# Fitting a nanobody to a PemK/MazF family toxin

This site on a bacterial PemK/MazF family toxin, from a type II toxin-antitoxin system, poses a mixed chemical problem. Hydrophobic side chains on its strands lie beside loops bearing lysine and arginine, so a binder has to cover greasy surface while accommodating charges that are costly to strip of water.

Target sequence: MDKLNFGDIVLLKFPFTDTKTFKKRPALIINDLNDDDVIVCRITSKIYKTPFDVYIDNWEKSGLRLPSVIRVHKLATLEKDMVEIVMGKIHNSLKEKIRTIITKLTD

Starting nanobody (VHH) sequence: EVQLVESGGGLVQPGGSLTLSCAASGFTDRIDLLAWYRQAPGKKRELVAFINHAGNTNYMDSVKGRFTISRDNAKNSVYLQMNSLRAEDTAVYYCAAFDFVEGSESWGQGTLVTVSS

All structures and binding effects here come from computed models of the complex, and none is measured. Numbering is sequential along each chain and follows no antibody scheme. Each trial makes a substitution in the incumbent, the best binder so far.

## Trial 1: Ser104→Thr

Ser104, in the binder's CDR3, only grazes target Phe22. The complex bearing Ser104→Thr is predicted to be tighter than the starting one, so the substitution is carried forward.

Thr104 makes no persistent target contact, but binder Gly103 gains a backbone-to-backbone hydrogen bond with target Lys24, while binder Phe50 leaves target Val86. The β-branched threonine may favor an extended backbone that positions its neighbor.

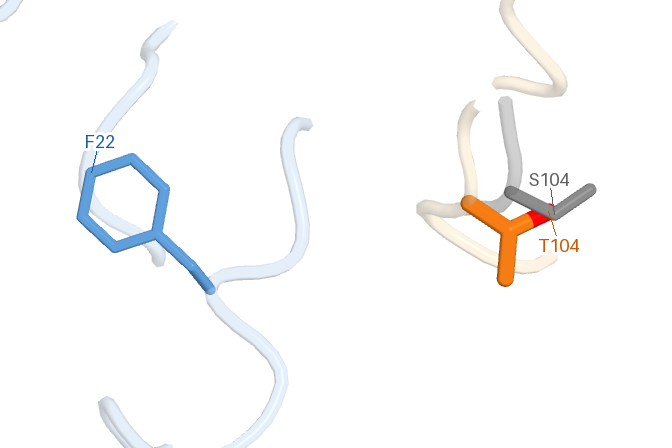
Ser104→Thr near target Phe22, with the old side chain in gray, the new one in orange and target residues in blue. Here and below, any dashes link polar atoms that lie close in one sampled model; the text counts only contacts that most of the models share.

## Trial 2: Asp32→Glu

Asp32 in CDR1 lies against target Arg65 and forms a salt bridge with it. Following Asp32→Glu, the complex shows severely impaired predicted binding.

The binder can no longer be placed reliably. Since the charge is unchanged, the extra methylene probably puts the carboxylate in the wrong place.

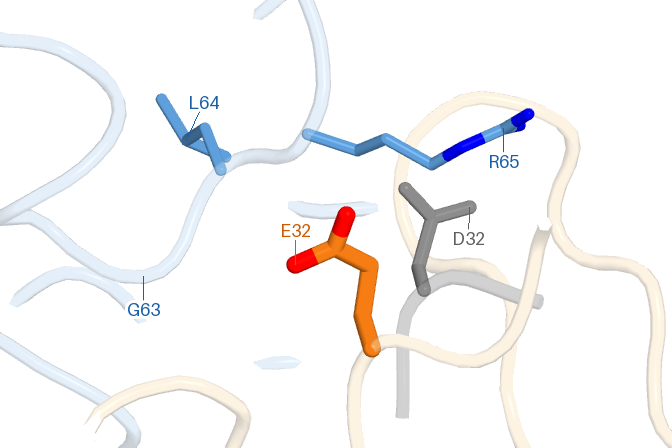
Asp32→Glu with target Gly63, Leu64 and Arg65.

## Trial 3: Glu105→Ser

Glu105 in CDR3 rests on target Lys24 and pairs with its charge. The binder bearing Glu105→Ser is predicted to perform about like the incumbent, which stays.

Ser105 only brushes the lysine. The lost salt bridge seems to be worth little in this background, perhaps because water competes for both charges.

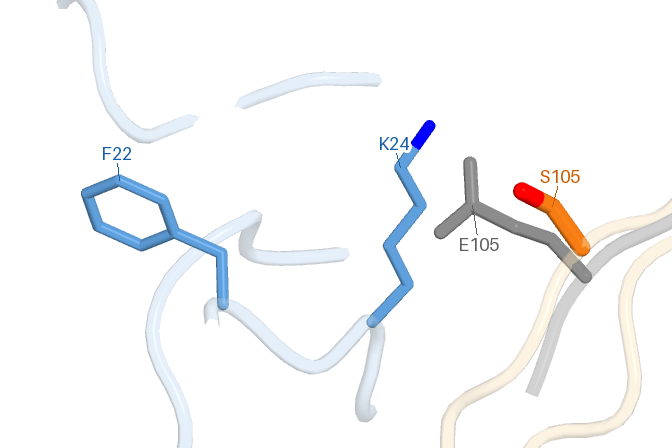
Glu105→Ser with target Phe22 and Lys24.

## Trial 4: Thr28→Val

Thr28 in CDR1 has no lasting contact with the target. With Thr28→Val, the modelled complex is tighter than the incumbent's, and Val28 is kept alongside Thr104.

Valine makes no lasting contact either, and binder Val101 loses a backbone hydrogen bond to target Arg25. The contacts do not explain the gain.

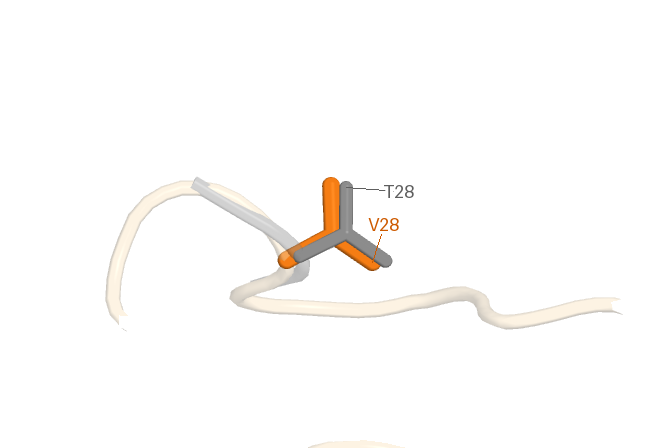
Thr28→Val, with no target residue close enough to be drawn.

## Trial 5: Phe50→Tyr

Phe50 in CDR2 sits against target Ile85 and Met87. After Phe50→Tyr, predicted binding is much weaker.

Tyr50 keeps the Ile85 contact and hydrogen-bonds to the backbone of target Val86, but loses Met87. Binder Val101 meets target Leu66, and binder Asp61 approaches the like-charged target Asp2. Satisfying the hydroxyl may pull the ring away from more valuable hydrophobic packing.

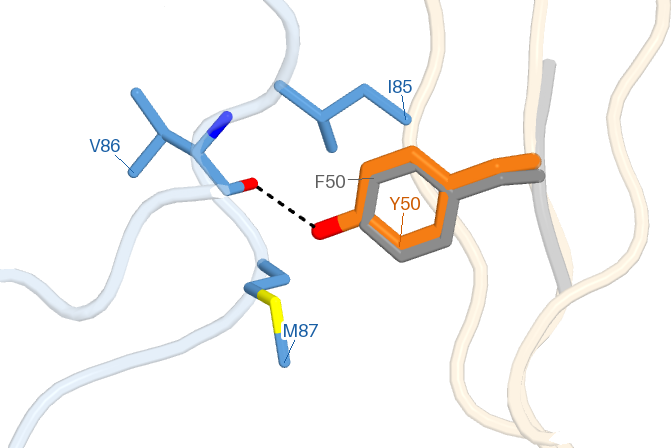
Phe50→Tyr with target Ile85, Val86 and Met87.

## Trial 6: Leu33→Ile

Leu33 in CDR1 leans on target Ile85. The binder bearing Leu33→Ile is expected to underperform the incumbent by a wide margin.

Ile33 only skims target Ile85 and Met87, and binder Phe50 loses its contact with Met87. These isomers are similarly hydrophobic, so shape is the likely cause: branching nearer the backbone seems to fill this space poorly.

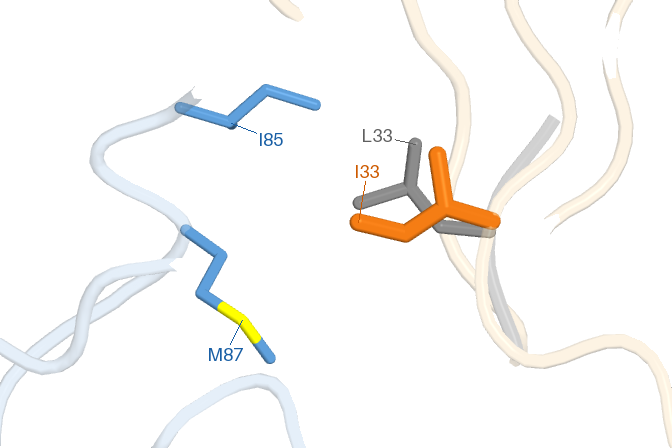
Leu33→Ile with target Ile85 and Met87.

## Trial 7: Phe98→Glu

In the incumbent, Phe98 of CDR3 covers target Leu11 and Ile85. The complex with Phe98→Glu is predicted to be far looser.

No dependable binding arrangement emerges. A carboxylate facing these nonpolar side chains would presumably pay heavily for shedding its water.

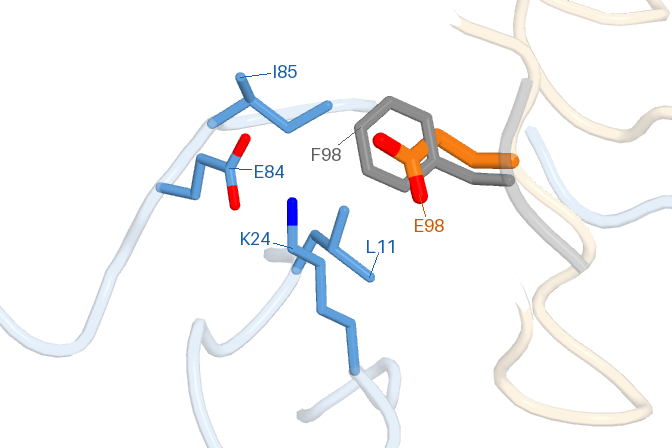
Phe98→Glu with target Leu11, Lys24, Glu84 and Ile85.

## Trial 8: Phe98→Leu

Phe98→Leu replaces the same ring over target Leu11 and Ile85 with a smaller aliphatic group. Following this substitution, computed binding is greatly impaired.

Leu98 scarcely reaches either residue. Binder Phe50 also loses target Met87, and binder Gly103 its hydrogen bond with target Lys24. Hydrophobicity alone appears insufficient without the ring's reach or flat shape.

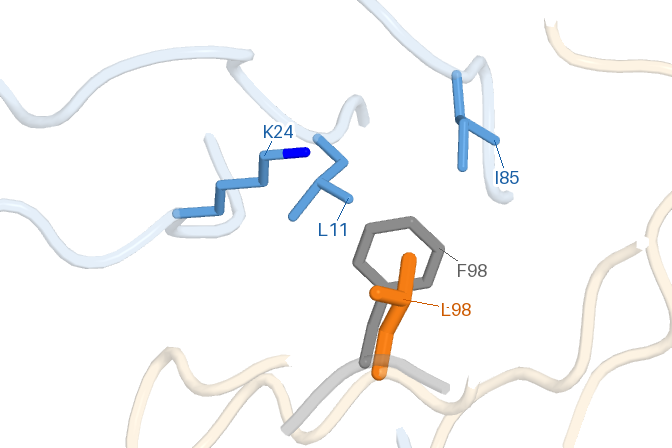
Phe98→Leu with target Leu11, Lys24 and Ile85.

## Trial 9: His53→Asp

His53 in CDR2 lies against target Arg65. The binder bearing His53→Asp is predicted to fall far short of the incumbent.

The model gives no trustworthy placement, so any explanation is tentative. Aspartate could pair with arginine, but it removes a ring that packs there and adds negative charge in the vicinity of target Glu60.

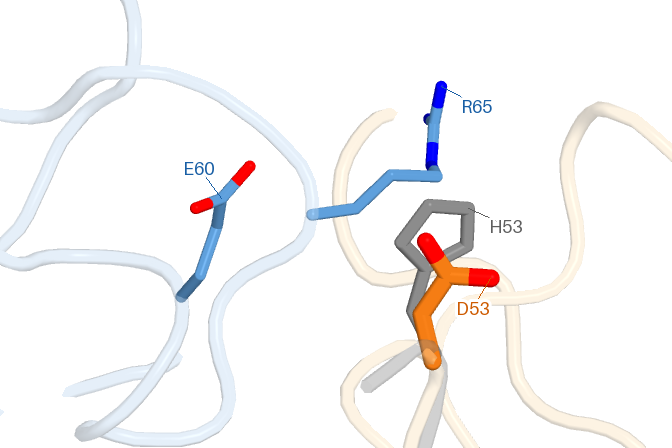
His53→Asp with target Glu60 and Arg65.

## Trial 10: Glu105→Ser with Val28 present

Glu105 still packs against target Lys24 and forms its salt bridge, but the incumbent now carries Val28. With Glu105→Ser, the modelled complex is looser.

Ser105 again hardly meets the lysine. Binder Val101 regains its backbone hydrogen bond to target Arg25, while binder Leu33 loses target Ile85. The same substitution is neutral in trial 3, which suggests that its cost depends on the rest of the binder.

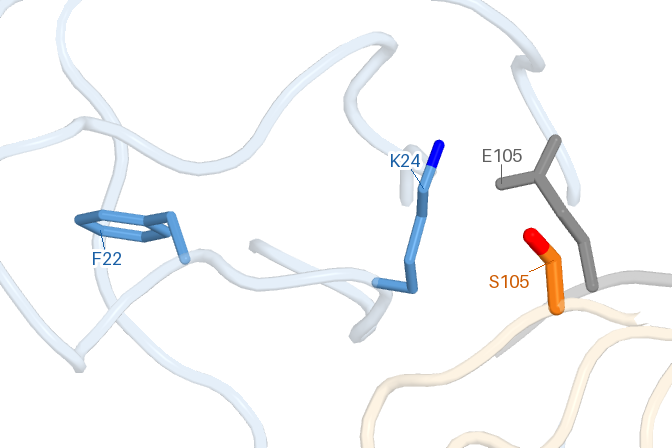
Glu105→Ser beside target Phe22 and Lys24.

## Trial 11: Gly103→Glu

Gly103 in CDR3 shares a main-chain hydrogen bond with target Lys24. Following Gly103→Glu, predicted binding drops sharply.

Glu103 lies against target Lys23 and forms salt bridges with it and target Arg25. Binder Tyr37 and Phe98 gain packing on target Glu84 and Lys24, respectively, but the main-chain bond is gone. Adding a side chain may distort the loop at a cost that the ion pairs cannot repay.

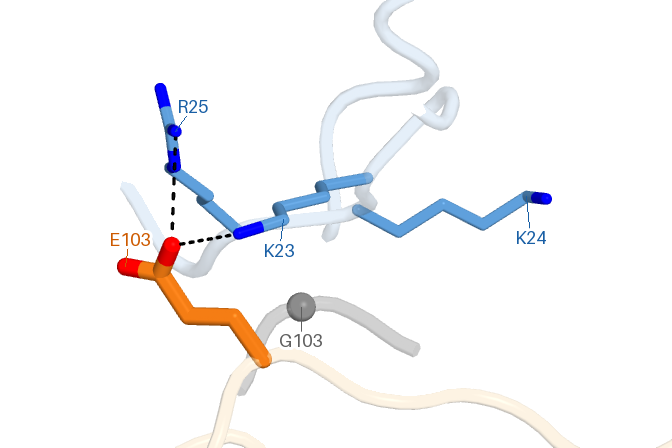
Gly103→Glu with target Lys23, Lys24 and Arg25.

## Trial 12: Phe98→Ser

Phe98→Ser puts a small polar group where the CDR3 ring meets target Leu11 and Ile85. This binder is predicted to underperform the incumbent.

Ser98 makes only glancing contact with Leu11, and binder Phe50 loses target Met87. Loss of the ring's packing plausibly underlies all three results at position 98, though the contacts do not settle why serine costs less than leucine.

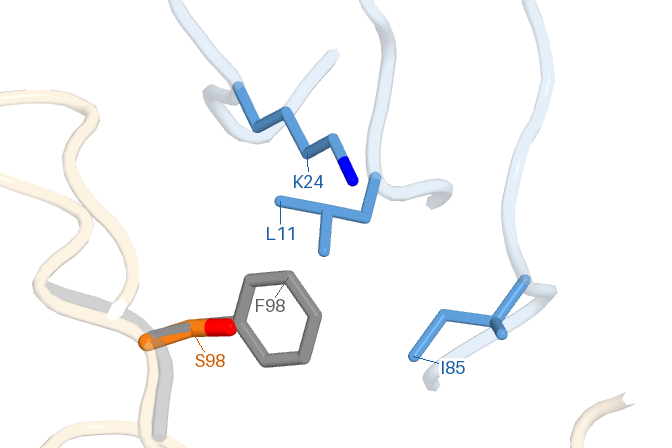
Phe98→Ser with target Leu11, Lys24 and Ile85.

## Trial 13: Glu102→Trp

Glu102 in CDR3 lightly touches target Lys23 and Arg25. The complex bearing Glu102→Trp is expected to be looser than the incumbent's.

Trp102 hydrogen-bonds to Lys23 through its backbone, but its ring finds no steady packing. Binder Tyr37 settles against target Glu84 and binder Phe98 against target Lys24, while binder Leu33 loses target Ile85. Removing a negative charge near this basic loop may contribute to the decline.

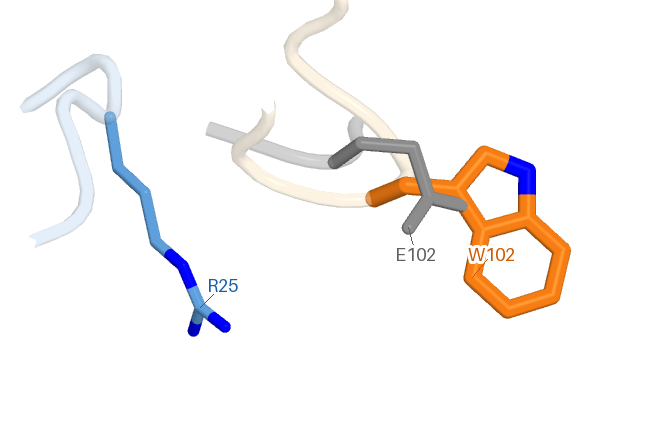
Glu102→Trp with target Arg25.

## Trial 14: Phe50→Ile

Phe50 in CDR2 still rests on target Ile85 and Met87. Following Phe50→Ile, the complex shows improved predicted binding, and this variant becomes the incumbent.

Ile50 keeps both contacts while its neighbors rearrange. Binder Leu33 moves from target Ile85 to Leu11 and Met87, and binder Leu47 gains target Glu84. Binder Phe98 gives up target Leu11, and binder Gly103 its bond with target Lys24. A smaller, wholly nonpolar side chain may let the surfaces fit together better than either aromatic ring allows.

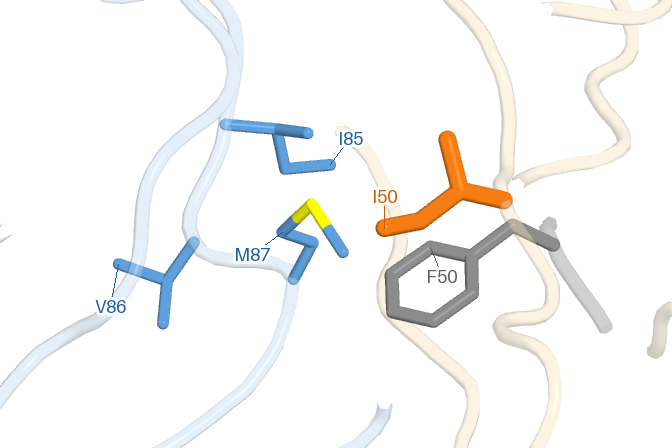
Phe50→Ile with target Ile85, Val86 and Met87.

## Trial 15: Asp29→Glu

Asp29 in CDR1 uses its backbone to hydrogen-bond to target Arg65. The binder bearing Asp29→Glu is predicted to perform much like the incumbent and is not adopted.

Glu29 has only marginal contact with Arg65, while binder Glu105 regains a salt bridge with target Lys24. The two changes may offset each other.

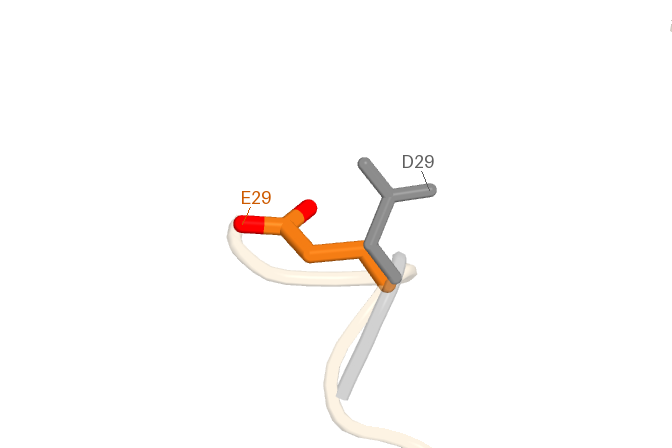
Asp29→Glu, with no target residue near enough to be shown.

## Trial 16: Asn52→Leu

Asn52 in CDR2 sits against target Gly63 and hydrogen-bonds to the backbone of target Met87. With Asn52→Leu, the modelled complex is about as tight as the incumbent's, so asparagine stays.

Leu52 packs against both residues, apparently trading the hydrogen bond for nonpolar contact of similar value. Binder Tyr37 gains packing on target Glu84, and binder Leu33 loses target Leu11.

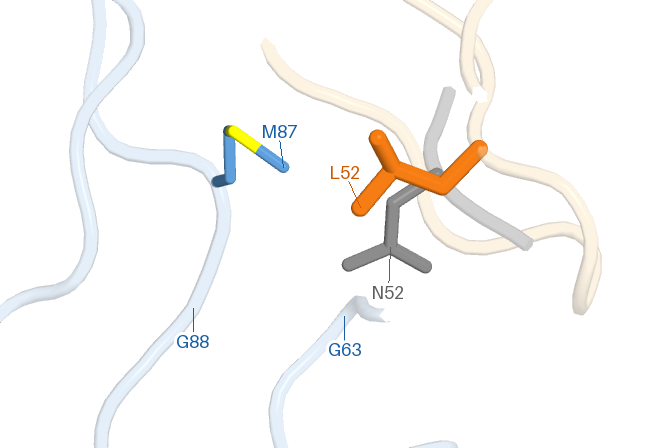
Asn52→Leu with target Gly63, Met87 and Gly88.

## The resulting design: Thr28→Val, Phe50→Ile and Ser104→Thr

The best variant of the series carries these three substitutions. Its predicted binding is far better than that of the start, and its interface is modelled with confidence.

Final sequence: EVQLVESGGGLVQPGGSLTLSCAASGFVDRIDLLAWYRQAPGKKRELVAIINHAGNTNYMDSVKGRFTISRDNAKNSVYLQMNSLRAEDTAVYYCAAFDFVEGTESWGQGTLVTVSS

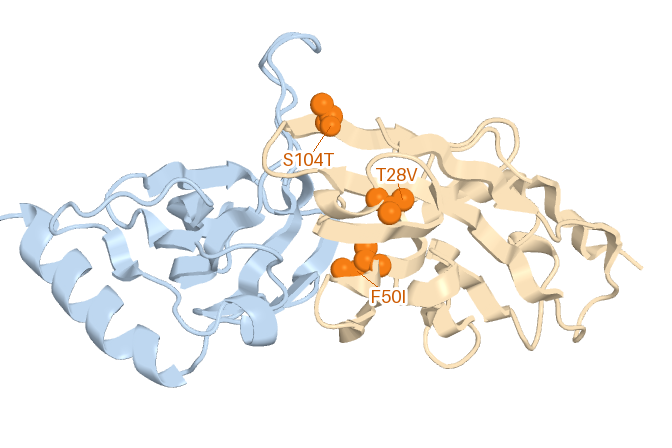
The whole final complex, with the target in pale blue, the binder in pale orange and side chains that differ from the start as orange spheres.

## What this target wants from a binder

The predictions favor closely fitted nonpolar side chains over target Leu11, Ile85 and Met87: leucine at binder position 33 and isoleucine at 50, with Leu47 and Phe100 making further, untested contacts. Binder position 98 favors phenylalanine over every replacement tried, although its final packing partner is target Lys24.

At target Arg65, the models favor the binder's short, acidic Asp32 and the ring of His53, accompanied by backbone hydrogen bonds from Asp29 and Arg30. Binder Tyr37, Asn58 and Asn52 add hydrogen bonds along the target strand from Glu84 to Met87. Val28 and Thr104 in the binder seem to help indirectly, and its positions 29 and 52 tolerate the alternatives tried.

The predictions argue against lengthening binder Asp32, making His53 or Gly103 acidic, β-branching at 33, tyrosine at 50 and tryptophan at 102. Keeping binder Glu105 is also the safer choice. Across these variants, a new hydrogen bond or salt bridge appears to be a poorer guide to predicted binding than whether the side chain's shape fits.